Antibody Fv variants against an ABM domain-containing protein

Target, an ABM domain-containing protein: MVVLQIEHKVQNFDSWKKAFENDPIDRKKSGVRSYRIYRPGDDPNYVIIDLEFENLETAQNALSALRNLWTKVEGTVMFNPQIRILDLVETKVY

Starting Fv: VH: QVQLQESGPGLVKPSQTLSLTCSFSGFSVSTIGYRLGWIRQPSGKGLEWLAHISSYDTTKYNPSLKSRLTISKDTSKNQVSLKITSVTAADTAVYFCARELSAQGGFDSWGQGTLVTVSS VL: DIQMTQSTSSLSASVGDRVTITCRASQSIDYFLNWYQQKPGKAVKLLIYWLKKLESGVPSRFSGSGSGTDYTLTISSLQQEDFATYFCQQTDDYPWTFGQGTKLEIK

Predicted complex (target, then binder):
């Protein structure tokens, strides 16, 4: 299991969330199995998004599509996206 | 360089089905991050959005015409098609195909348009 | 449906003029406003998207602004090639809708 983690500033969270919900990459069909959106408690104009994929290849394909999209939309509703591809090492529930 | 070319019948009789095809060059209709759409313009009037289709065949239609519209994509031919059933004179317009940025950023490439006249 | 209104259908101006074209939405559309240029015999051209973002290859004399329900396209110094019809469009909520157009003519 692989997580594509994206983080960036937003000018307006509600506008960004609307654009995210419009689903510009068709997330399910692109191989996103689930996602989570976080806002730092001390920075409401910043988002962290985790996109879960089955494998590295599907995550890399989706990232390539996202990077192309970002060249067109950066500077309005989102700024300077930072990306990591993460392997899930451990999950523990108490 | 992305180029779009509409192809249509020119003249259609009332009650028939209007079929339009858009051929793309320099761009794959399977490209993620874009939707492919149809817009029409009656003579001397404004633009009306009709439908779009995503790279994964997710569709949206203008509700005012939804029951009459079908948009489809043929990946092997790199084409997008629109059908409008039960046409009337009100469907006389120039029909444009266009490429849409999926992030609600509008239509960044358009064809030249093709005139369709609905007349007896 | 979100209605887009361009109250001025035709506008006369001279080369070098500063020109503004207005568009009103029936509700706030946030950043989801686009501007197009249409000339006879040519493909429609996207000028500005997401309210203020210039499409690649569009001259910097074009700019977009607005807030609430009122939006403007500004041409800071009109050029001969800018005589055309201009449309606004919202992509805030389906169906996508366009203004009626404003034709910019030589004075």
């Amino acid at each position: 299991m692989v997580v594509l983690q994206i983080e960036h500033k937003v000018q307006n969270f509600d506008s960004w969330k609307k654009a995210f919900e419009n689903d510009p990459i068709d997330r399910k069909k692109s191989g996103v199995r689930s996602y989570r959106i976080y806002r730092p408690g001390d920075d409401p104009n910043y988002v962290i998004i985790d996109l879960e994929f089955e494998n590295l290849e599907t995550a890399q394909n989706a990232l390539s599509a996202l990077r192309n999209l970002w060249t067109k939309v950066e500077g309005t509703v989102m700024f300077n996206p930072q990306i990591r591809i993460l392997d899930l090492v451990e999950t523990k529930v108490y | 360089q992305v180029q779009l070319q509409e192809s249509g019948p020119g003249l259609v009789k009332p009650s028939q089905t209007l079929s339009l095809t858009c051929s793309f060059s320099g761009f794959s209709v399977s490209t993620i991050g874009y939707r492919l759409g149809w817009i029409r313009q009656p003579s001397g009037k404004g633009l009306e959005w009709l439908a779009h289709i995503s790279s994964y065949d997710t569709t949206k239609y203008n509700p005012s015409l939804k029951s009459r519209l079908t948009i489809s994509k043929d990946t092997s031919k790199n084409q997008v098609s629109l059908k409008i059933t039960s046409v009337t004179a009100a469907d006389t317009a120039v029909y444009f195909c266009a490429r849409e940025l999926s992030a609600q950023g509008g239509f960044d490439s358009w064809g030249q348009g093709t005139l369709v006249t609905v007349s007896s | 449906d979100i209605q887009m209104t361009q109250s001025t259908s035709s506008l006369s101006a001279s080369v070098g003029d500063r020109v503004t074209i207005t568009c009103r939405a029936s509700q706030s559309i946030d950043y989801f406003l686009n501007w197009y240029q249409q000339k006879p015999g040519k493909a429609v051209k996207l000028l500005i998207y997401w309210l203020k973002k210039l499409e690649s290859g569009v001259p910097s004399r074009f700019s977009g602004s607005g807030s609430g329900t009122d939006y403007t396209l500004t041409i800071s110094s009109l050029q001969q090639e800018d005589f055309a019809t201009y449309f606004c469009q919202q992509t805030d909520d389906y169906p996508w809708t366009f203004g009626q157009g404003t034709k910019l003519e030589i004075k």

The site comprised two stretches of target helix and loop: a largely polar one from Gln11 to Ser30, and one around Leu69 to Val77, where hydrophobic side chains flanked Lys72. In the starting design, VH lay over target Asn22, Pro24, Asp26, Lys29 and Leu69, while VL covered Ser15, Lys18, Val73 and Val77. Both chains reached Lys72.

All structures and outcomes here were computed, and binding was never measured. Numbering is sequential along each chain. Binder residues are marked VH or VL, and unmarked residues belong to the target. Each mutant was compared with its parent, the best design up to that point.

1. Valine in place of VH Ala103 was predicted to improve binding. The alanine, in CDR-H3, had only grazed target Pro24, Leu69 and Val73, whereas valine packed against them, probably filling this hydrophobic patch better. Elsewhere, VH Arg99 no longer sat near the like charge of Lys72, and VL Lys53 lost its hydrogen bond to the Glu74 backbone. The mutant became the parent.

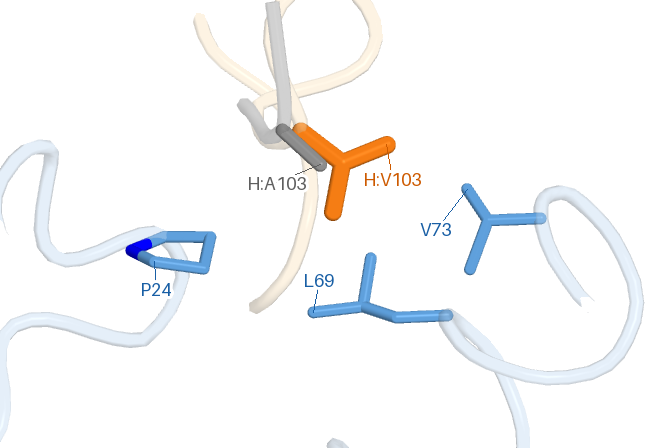
Valine (new, orange) in place of VH Ala103 (old, gray), with target Pro24, Leu69 and Val73 in blue. Dashes in these pictures mark polar contacts in a single prediction; the text follows the consensus of the predictions, so the two can differ.

2. With methionine in place of VH Gly105 and tyrosine in place of VL Asp92, the design ranked better. In CDR-H3, methionine rested against target Lys72, where glycine had made no lasting contact. In CDR-L3, tyrosine kept the packing on Lys18 but gave up the salt bridge, which VL Asp93 took over. Both new side chains could plausibly suit the hydrocarbon stem of a lysine, though their contributions were not separated. Both were carried forward.

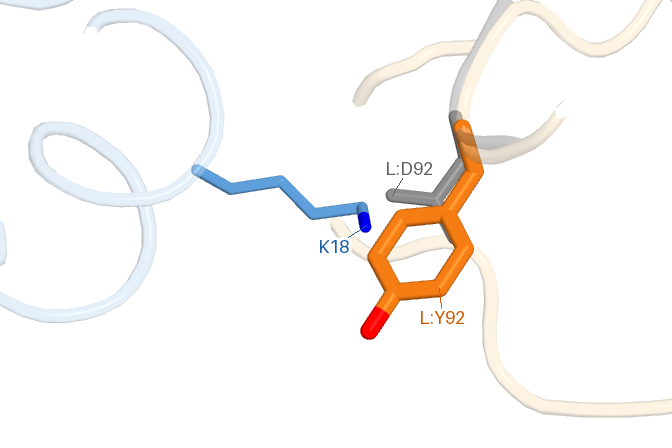
Tyrosine in place of VL Asp92, beside target Lys18.

3. Lysine in place of VH Ser102, with alanine in place of VH Val103, was predicted to impair binding severely. In the parent, the serine lay against target Pro24 and the valine against Leu69 and Val73. The mutant could not be placed reliably on the target, so its contacts offered no explanation. The parent was kept.

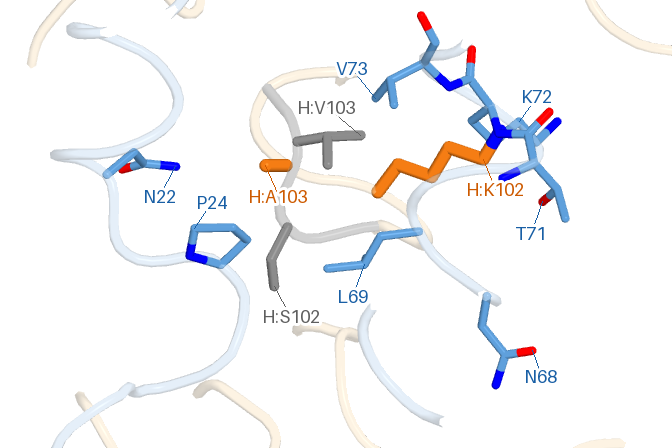
Lysine in place of VH Ser102 and alanine in place of VH Val103, overlaid on the parent's pose near target Pro24, Leu69 and Val73.

4. A mutant with aspartate in place of VH Tyr56 and phenylalanine in place of VL Tyr31 ranked far worse and was dropped. The CDR-H2 tyrosine had spread across target Asp26, Lys29 and Ser30. Aspartate touched only Asp26, making a backbone hydrogen bond but bringing like charges together, and VH Ser54 and VH Thr58 lost their bonds to that residue. In CDR-L1, phenylalanine preserved the packing on Ser15 and Val77, which left the aspartate as the likelier cause.

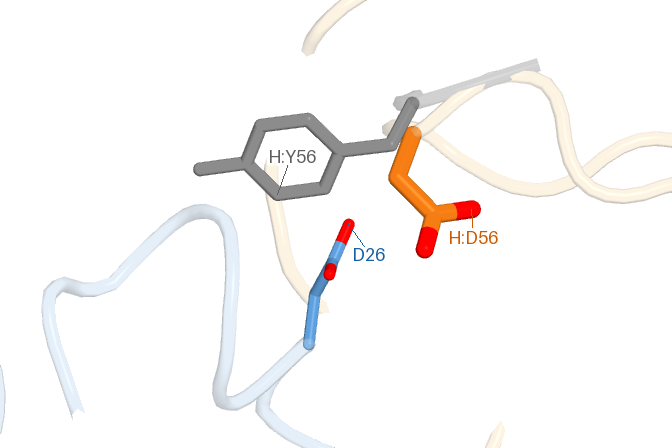
Aspartate in place of VH Tyr56 near target Asp26, with the parent overlaid on the mutant's pose.

5. Aspartate in place of VH Leu101 and lysine in place of VH Ser102 were together predicted to improve binding greatly. Leucine had packed against target Leu69 and Lys72, while aspartate only brushed Lys72. Lysine kept serine's contact with Pro24 and added a salt bridge to Asp26, a hydrogen bond to the Asp23 backbone and another from its own backbone to Asn22. The pose shifted, bringing VH Ile32 onto Asp26 and Lys29 and letting the VH Gly33 backbone bond to Asp26. The salt bridge probably helped, but the same lysine had been present in mutant 3, so its value seemed to depend on its neighbors. This became the parent.

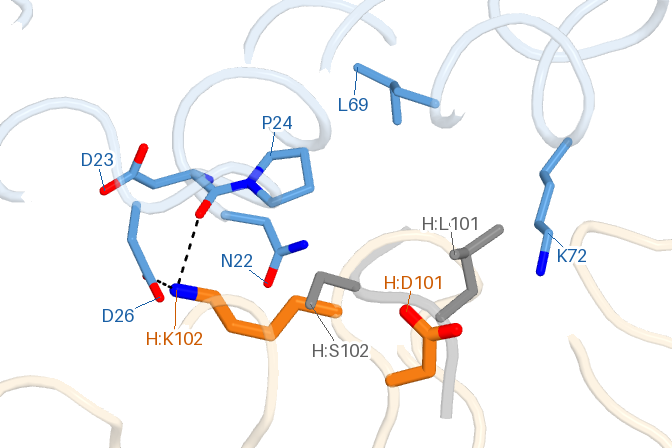
Aspartate in place of VH Leu101 and lysine in place of VH Ser102, with target Asn22, Asp23, Pro24, Asp26, Leu69 and Lys72.

6. Aspartate in place of VH Tyr56, combined with glycine in place of VH Lys102, ranked worse. Tyrosine's packing and hydrogen bonds around target Asp26, Lys28 and Lys29 gave way to a negative charge near Asp26. Glycine retained the backbone bond to Asn22 but none of lysine's other contacts. Both mutations plausibly made the binder a poorer charge match for Asp26, and neither was kept.

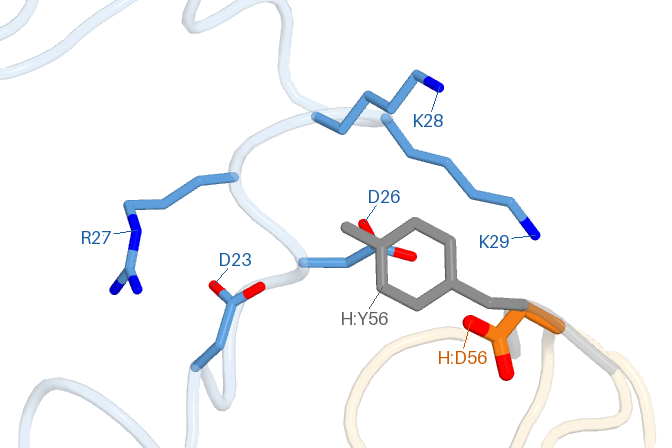
Aspartate in place of VH Tyr56, with target Asp26, Lys28 and Lys29.

7. With isoleucine in place of VH Arg35 and phenylalanine in place of VL Tyr49, predicted binding was impaired. The CDR-H1 arginine had hydrogen-bonded to target Asn22, whereas the shorter, nonpolar isoleucine found no stable partner. VH Tyr56 also lost its bonds to the target backbone. At the framework position, phenylalanine lay against Lys72 as tyrosine had, so losing the arginine probably mattered more. The parent stayed.

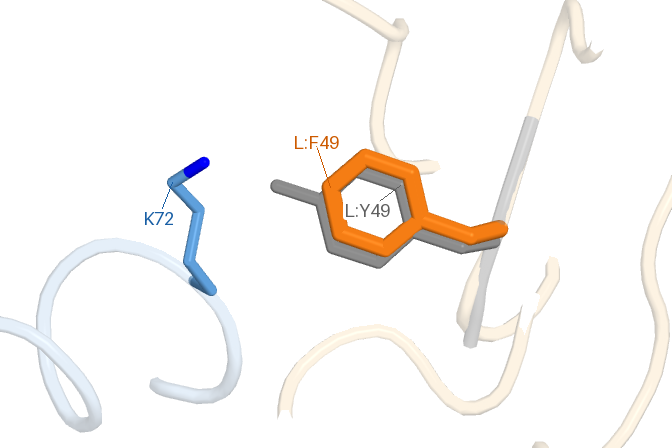
Phenylalanine in place of VL Tyr49, beside target Lys72.

8. Tyrosine in place of VH Arg35 and aspartate in place of VL Tyr92 gave a mutant that ranked far worse. The new tyrosine scarcely reached target Asn22, arginine's hydrogen-bond partner. Aspartate kept the backbone bond to Lys18 and traded ring packing for a salt bridge. VH Ile32 and VH Gly33 lost their hold on Asp26, suggesting a disturbance of CDR-H1 that the new charge pair did not offset. Both mutations were discarded.

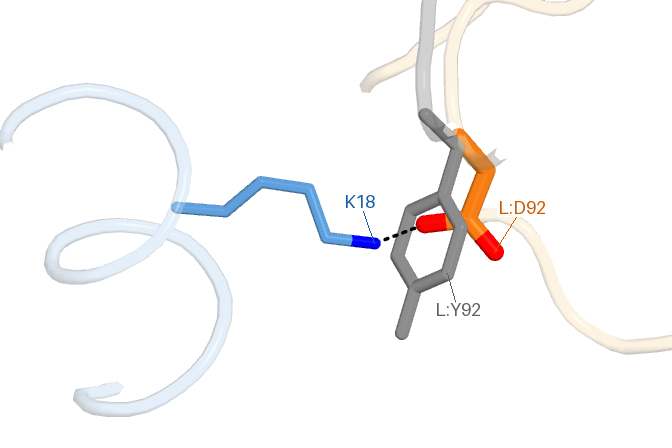
Aspartate in place of VL Tyr92, beside target Lys18.

9. Serine in place of VH Arg35, with lysine in place of VL Tyr31, was predicted to impair binding greatly. Serine lost the bond to target Asn22, presumably for lack of reach. Lysine hydrogen-bonded to Gln11 and the Thr76 backbone, but gave up tyrosine's packing on Ser15 and Val77 and its bond to the Trp16 backbone. Either mutation could have been responsible, and the parent was retained.

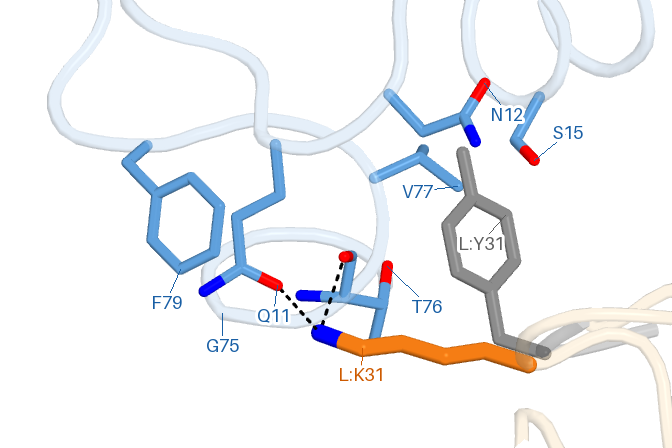
Lysine in place of VL Tyr31, with target Gln11, Ser15, Thr76 and Val77.

10. Phenylalanine in place of both VH Tyr56 and VL Tyr49 ranked worse and was not adopted. The VH ring still lay on target Asp26 and Lys29, but it no longer bonded to the Asp26 and Lys28 backbones, and neighboring VH Ser55 lost its hydrogen bonds too. The VL ring kept its contact with Lys72. This pointed to a role for the VH Tyr56 hydroxyl, although a cost at VL Tyr49 could not be excluded.

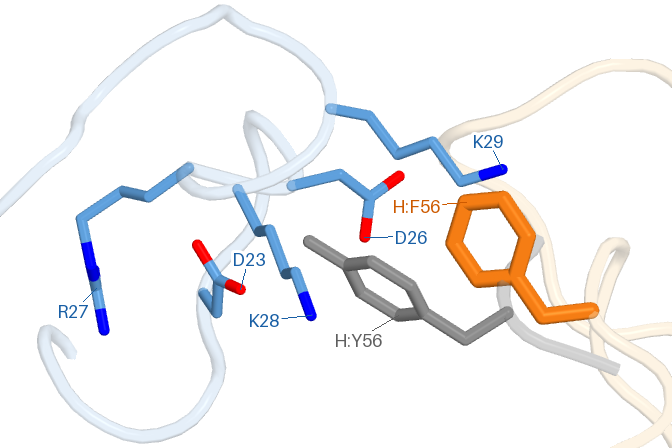
Phenylalanine in place of VH Tyr56, with target Asp26, Lys28 and Lys29.

11. For proline in place of VH Arg35 and tyrosine in place of VH Asp101, the prediction was severely impaired binding. The arginine had bonded to target Asn22, and the aspartate had lightly touched Lys72. No dependable pose emerged, so the new contacts were unknown, though proline could have distorted the base of CDR-H1. The parent was unchanged.

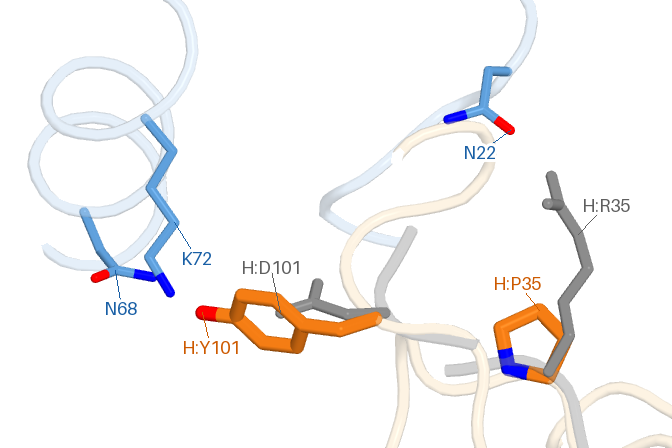
Proline in place of VH Arg35 and tyrosine in place of VH Asp101, overlaid on the parent's pose near target Asn22, Asn68 and Lys72.

12. Tyrosine in place of VH Gly33, paired with leucine in place of VL Trp50, ranked far worse. In CDR-H1, tyrosine packed against target Ile25, but glycine's backbone bond to Asp26 disappeared, as did the hydrogen bonds of VH Ser55. In CDR-L2, leucine still met Val73 and Val77 but lacked tryptophan's contact with Ala19. Crowding at the first position and thinner hydrophobic cover at the second may both have contributed. Neither mutation was carried forward.

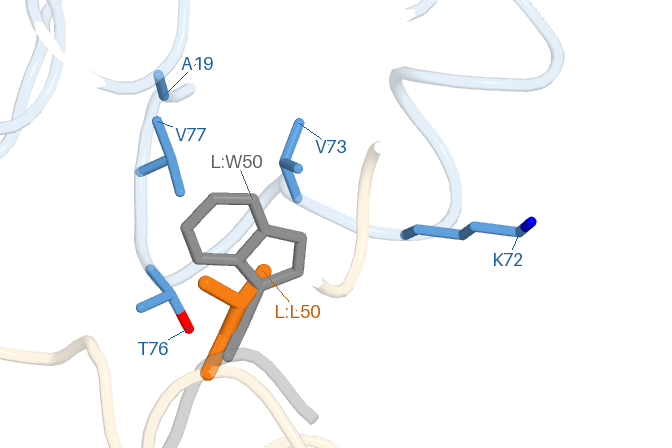
Leucine in place of VL Trp50, with target Ala19, Val73 and Val77.

13. Tryptophan in place of VH Asp101 and valine in place of VH Lys102 were predicted to impair binding sharply, and were set aside. The modelled pose was too uncertain to supply contacts. On chemical grounds, valine could not have replaced lysine's salt bridge to target Asp26, and tryptophan added bulk where a small acid had sat near Lys72.

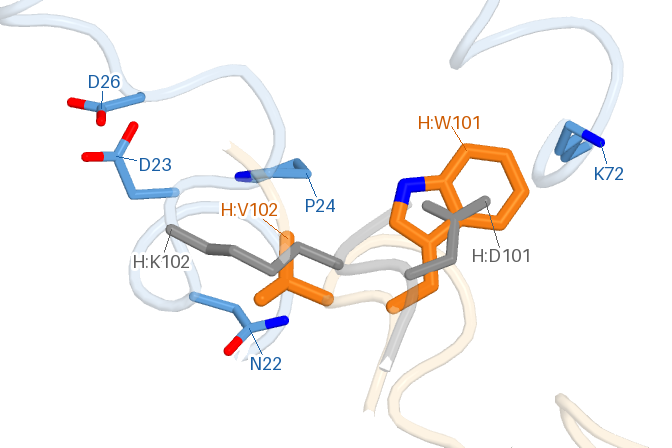
Tryptophan in place of VH Asp101 and valine in place of VH Lys102, with target Asn22, Pro24, Asp26 and Lys72.

14. With isoleucine in place of VH Ser55 and alanine in place of VH Val103, the mutant ranked better and became the parent. In CDR-H2, isoleucine exchanged serine's hydrogen bonds to target Asp26 and Lys29 for packing against Asp26. Alanine contacted Leu69 and Lys72 as valine had, and VH Gln104 also settled against Lys72. Valine's advantage in mutant 1 may have faded once the loop and pose had changed, or isoleucine may have outweighed its loss.

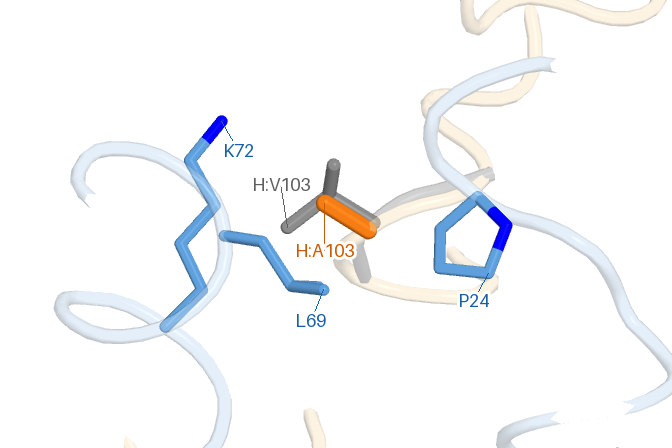
Alanine in place of VH Val103, with target Pro24, Leu69 and Lys72.

15. Glutamine in place of VH Gly33, with asparagine in place of VL Phe32, was predicted to impair binding. Glycine had bonded through its backbone to target Asp26, and the CDR-L1 phenylalanine had covered Ser15 and Lys18. The Fv took a different pose, with glutamine against Arg67 and Thr71, and asparagine against Arg84 and bonded to the Ile85 backbone. One or both original residues had probably helped hold the earlier pose. The parent was kept.

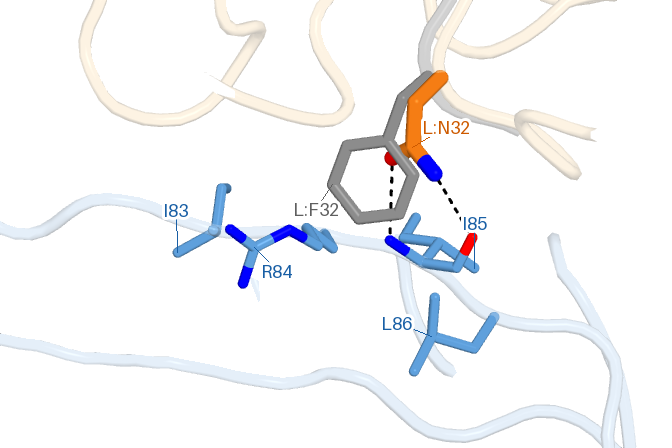
Asparagine in place of VL Phe32 near target Arg84 and Ile85, with the parent overlaid on the mutant's pose.

Mutant 14 was the best design overall and ranked far better than the start: VH: QVQLQESGPGLVKPSQTLSLTCSFSGFSVSTIGYRLGWIRQPSGKGLEWLAHISIYDTTKYNPSLKSRLTISKDTSKNQVSLKITSVTAADTAVYFCAREDKAQMGFDSWGQGTLVTVSS VL: DIQMTQSTSSLSASVGDRVTITCRASQSIDYFLNWYQQKPGKAVKLLIYWLKKLESGVPSRFSGSGSGTDYTLTISSLQQEDFATYFCQQTYDYPWTFGQGTKLEIK

It differed from the start by VH Ile55, VH Asp101, VH Lys102, VH Met105 and VL Tyr92, and its interface was predicted with confidence.

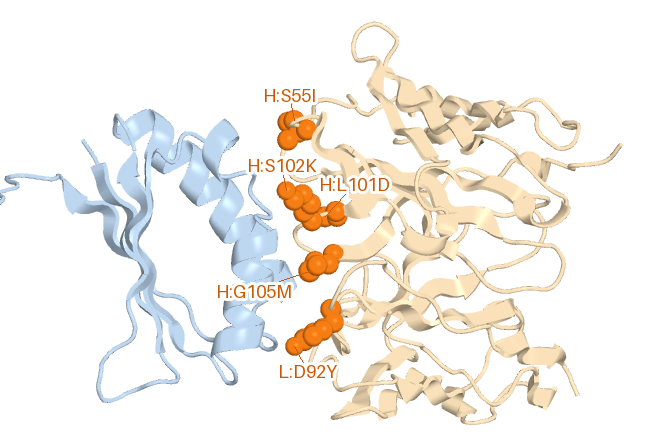
The final complex, with the target pale blue, the binder pale orange and side chains that differ from the start as orange spheres.

The predictions favored a binder that surrounded target Asp26, with a positive charge from VH Lys102, a backbone hydrogen bond from VH Gly33, aliphatic packing from VH Ile32 and VH Ile55, and a ring with a hydroxyl from VH Tyr56. VH Lys102 was favored alongside the acidic VH Asp101, which formed a salt bridge with Lys72 in the final model. Target Asn22 was met by a long hydrogen-bond donor, VH Arg35, and by VH Met105. A small hydrophobic residue at VH position 103 suited Leu69, with alanine or valine serving in different backgrounds.

On VL, the predictions favored aromatic rings: VL Tyr31 and VL Trp50 over target Thr76 and Val77, and VL Phe32 and VL Tyr92 along Lys18. They disfavored mutants with an acid or phenylalanine at VH position 56, a larger residue for VH Gly33, any tested replacement of VH Arg35 or VH Lys102, or a nonaromatic residue for one of those VL rings. These mutations all came in pairs, so the preference at each single position remained an inference.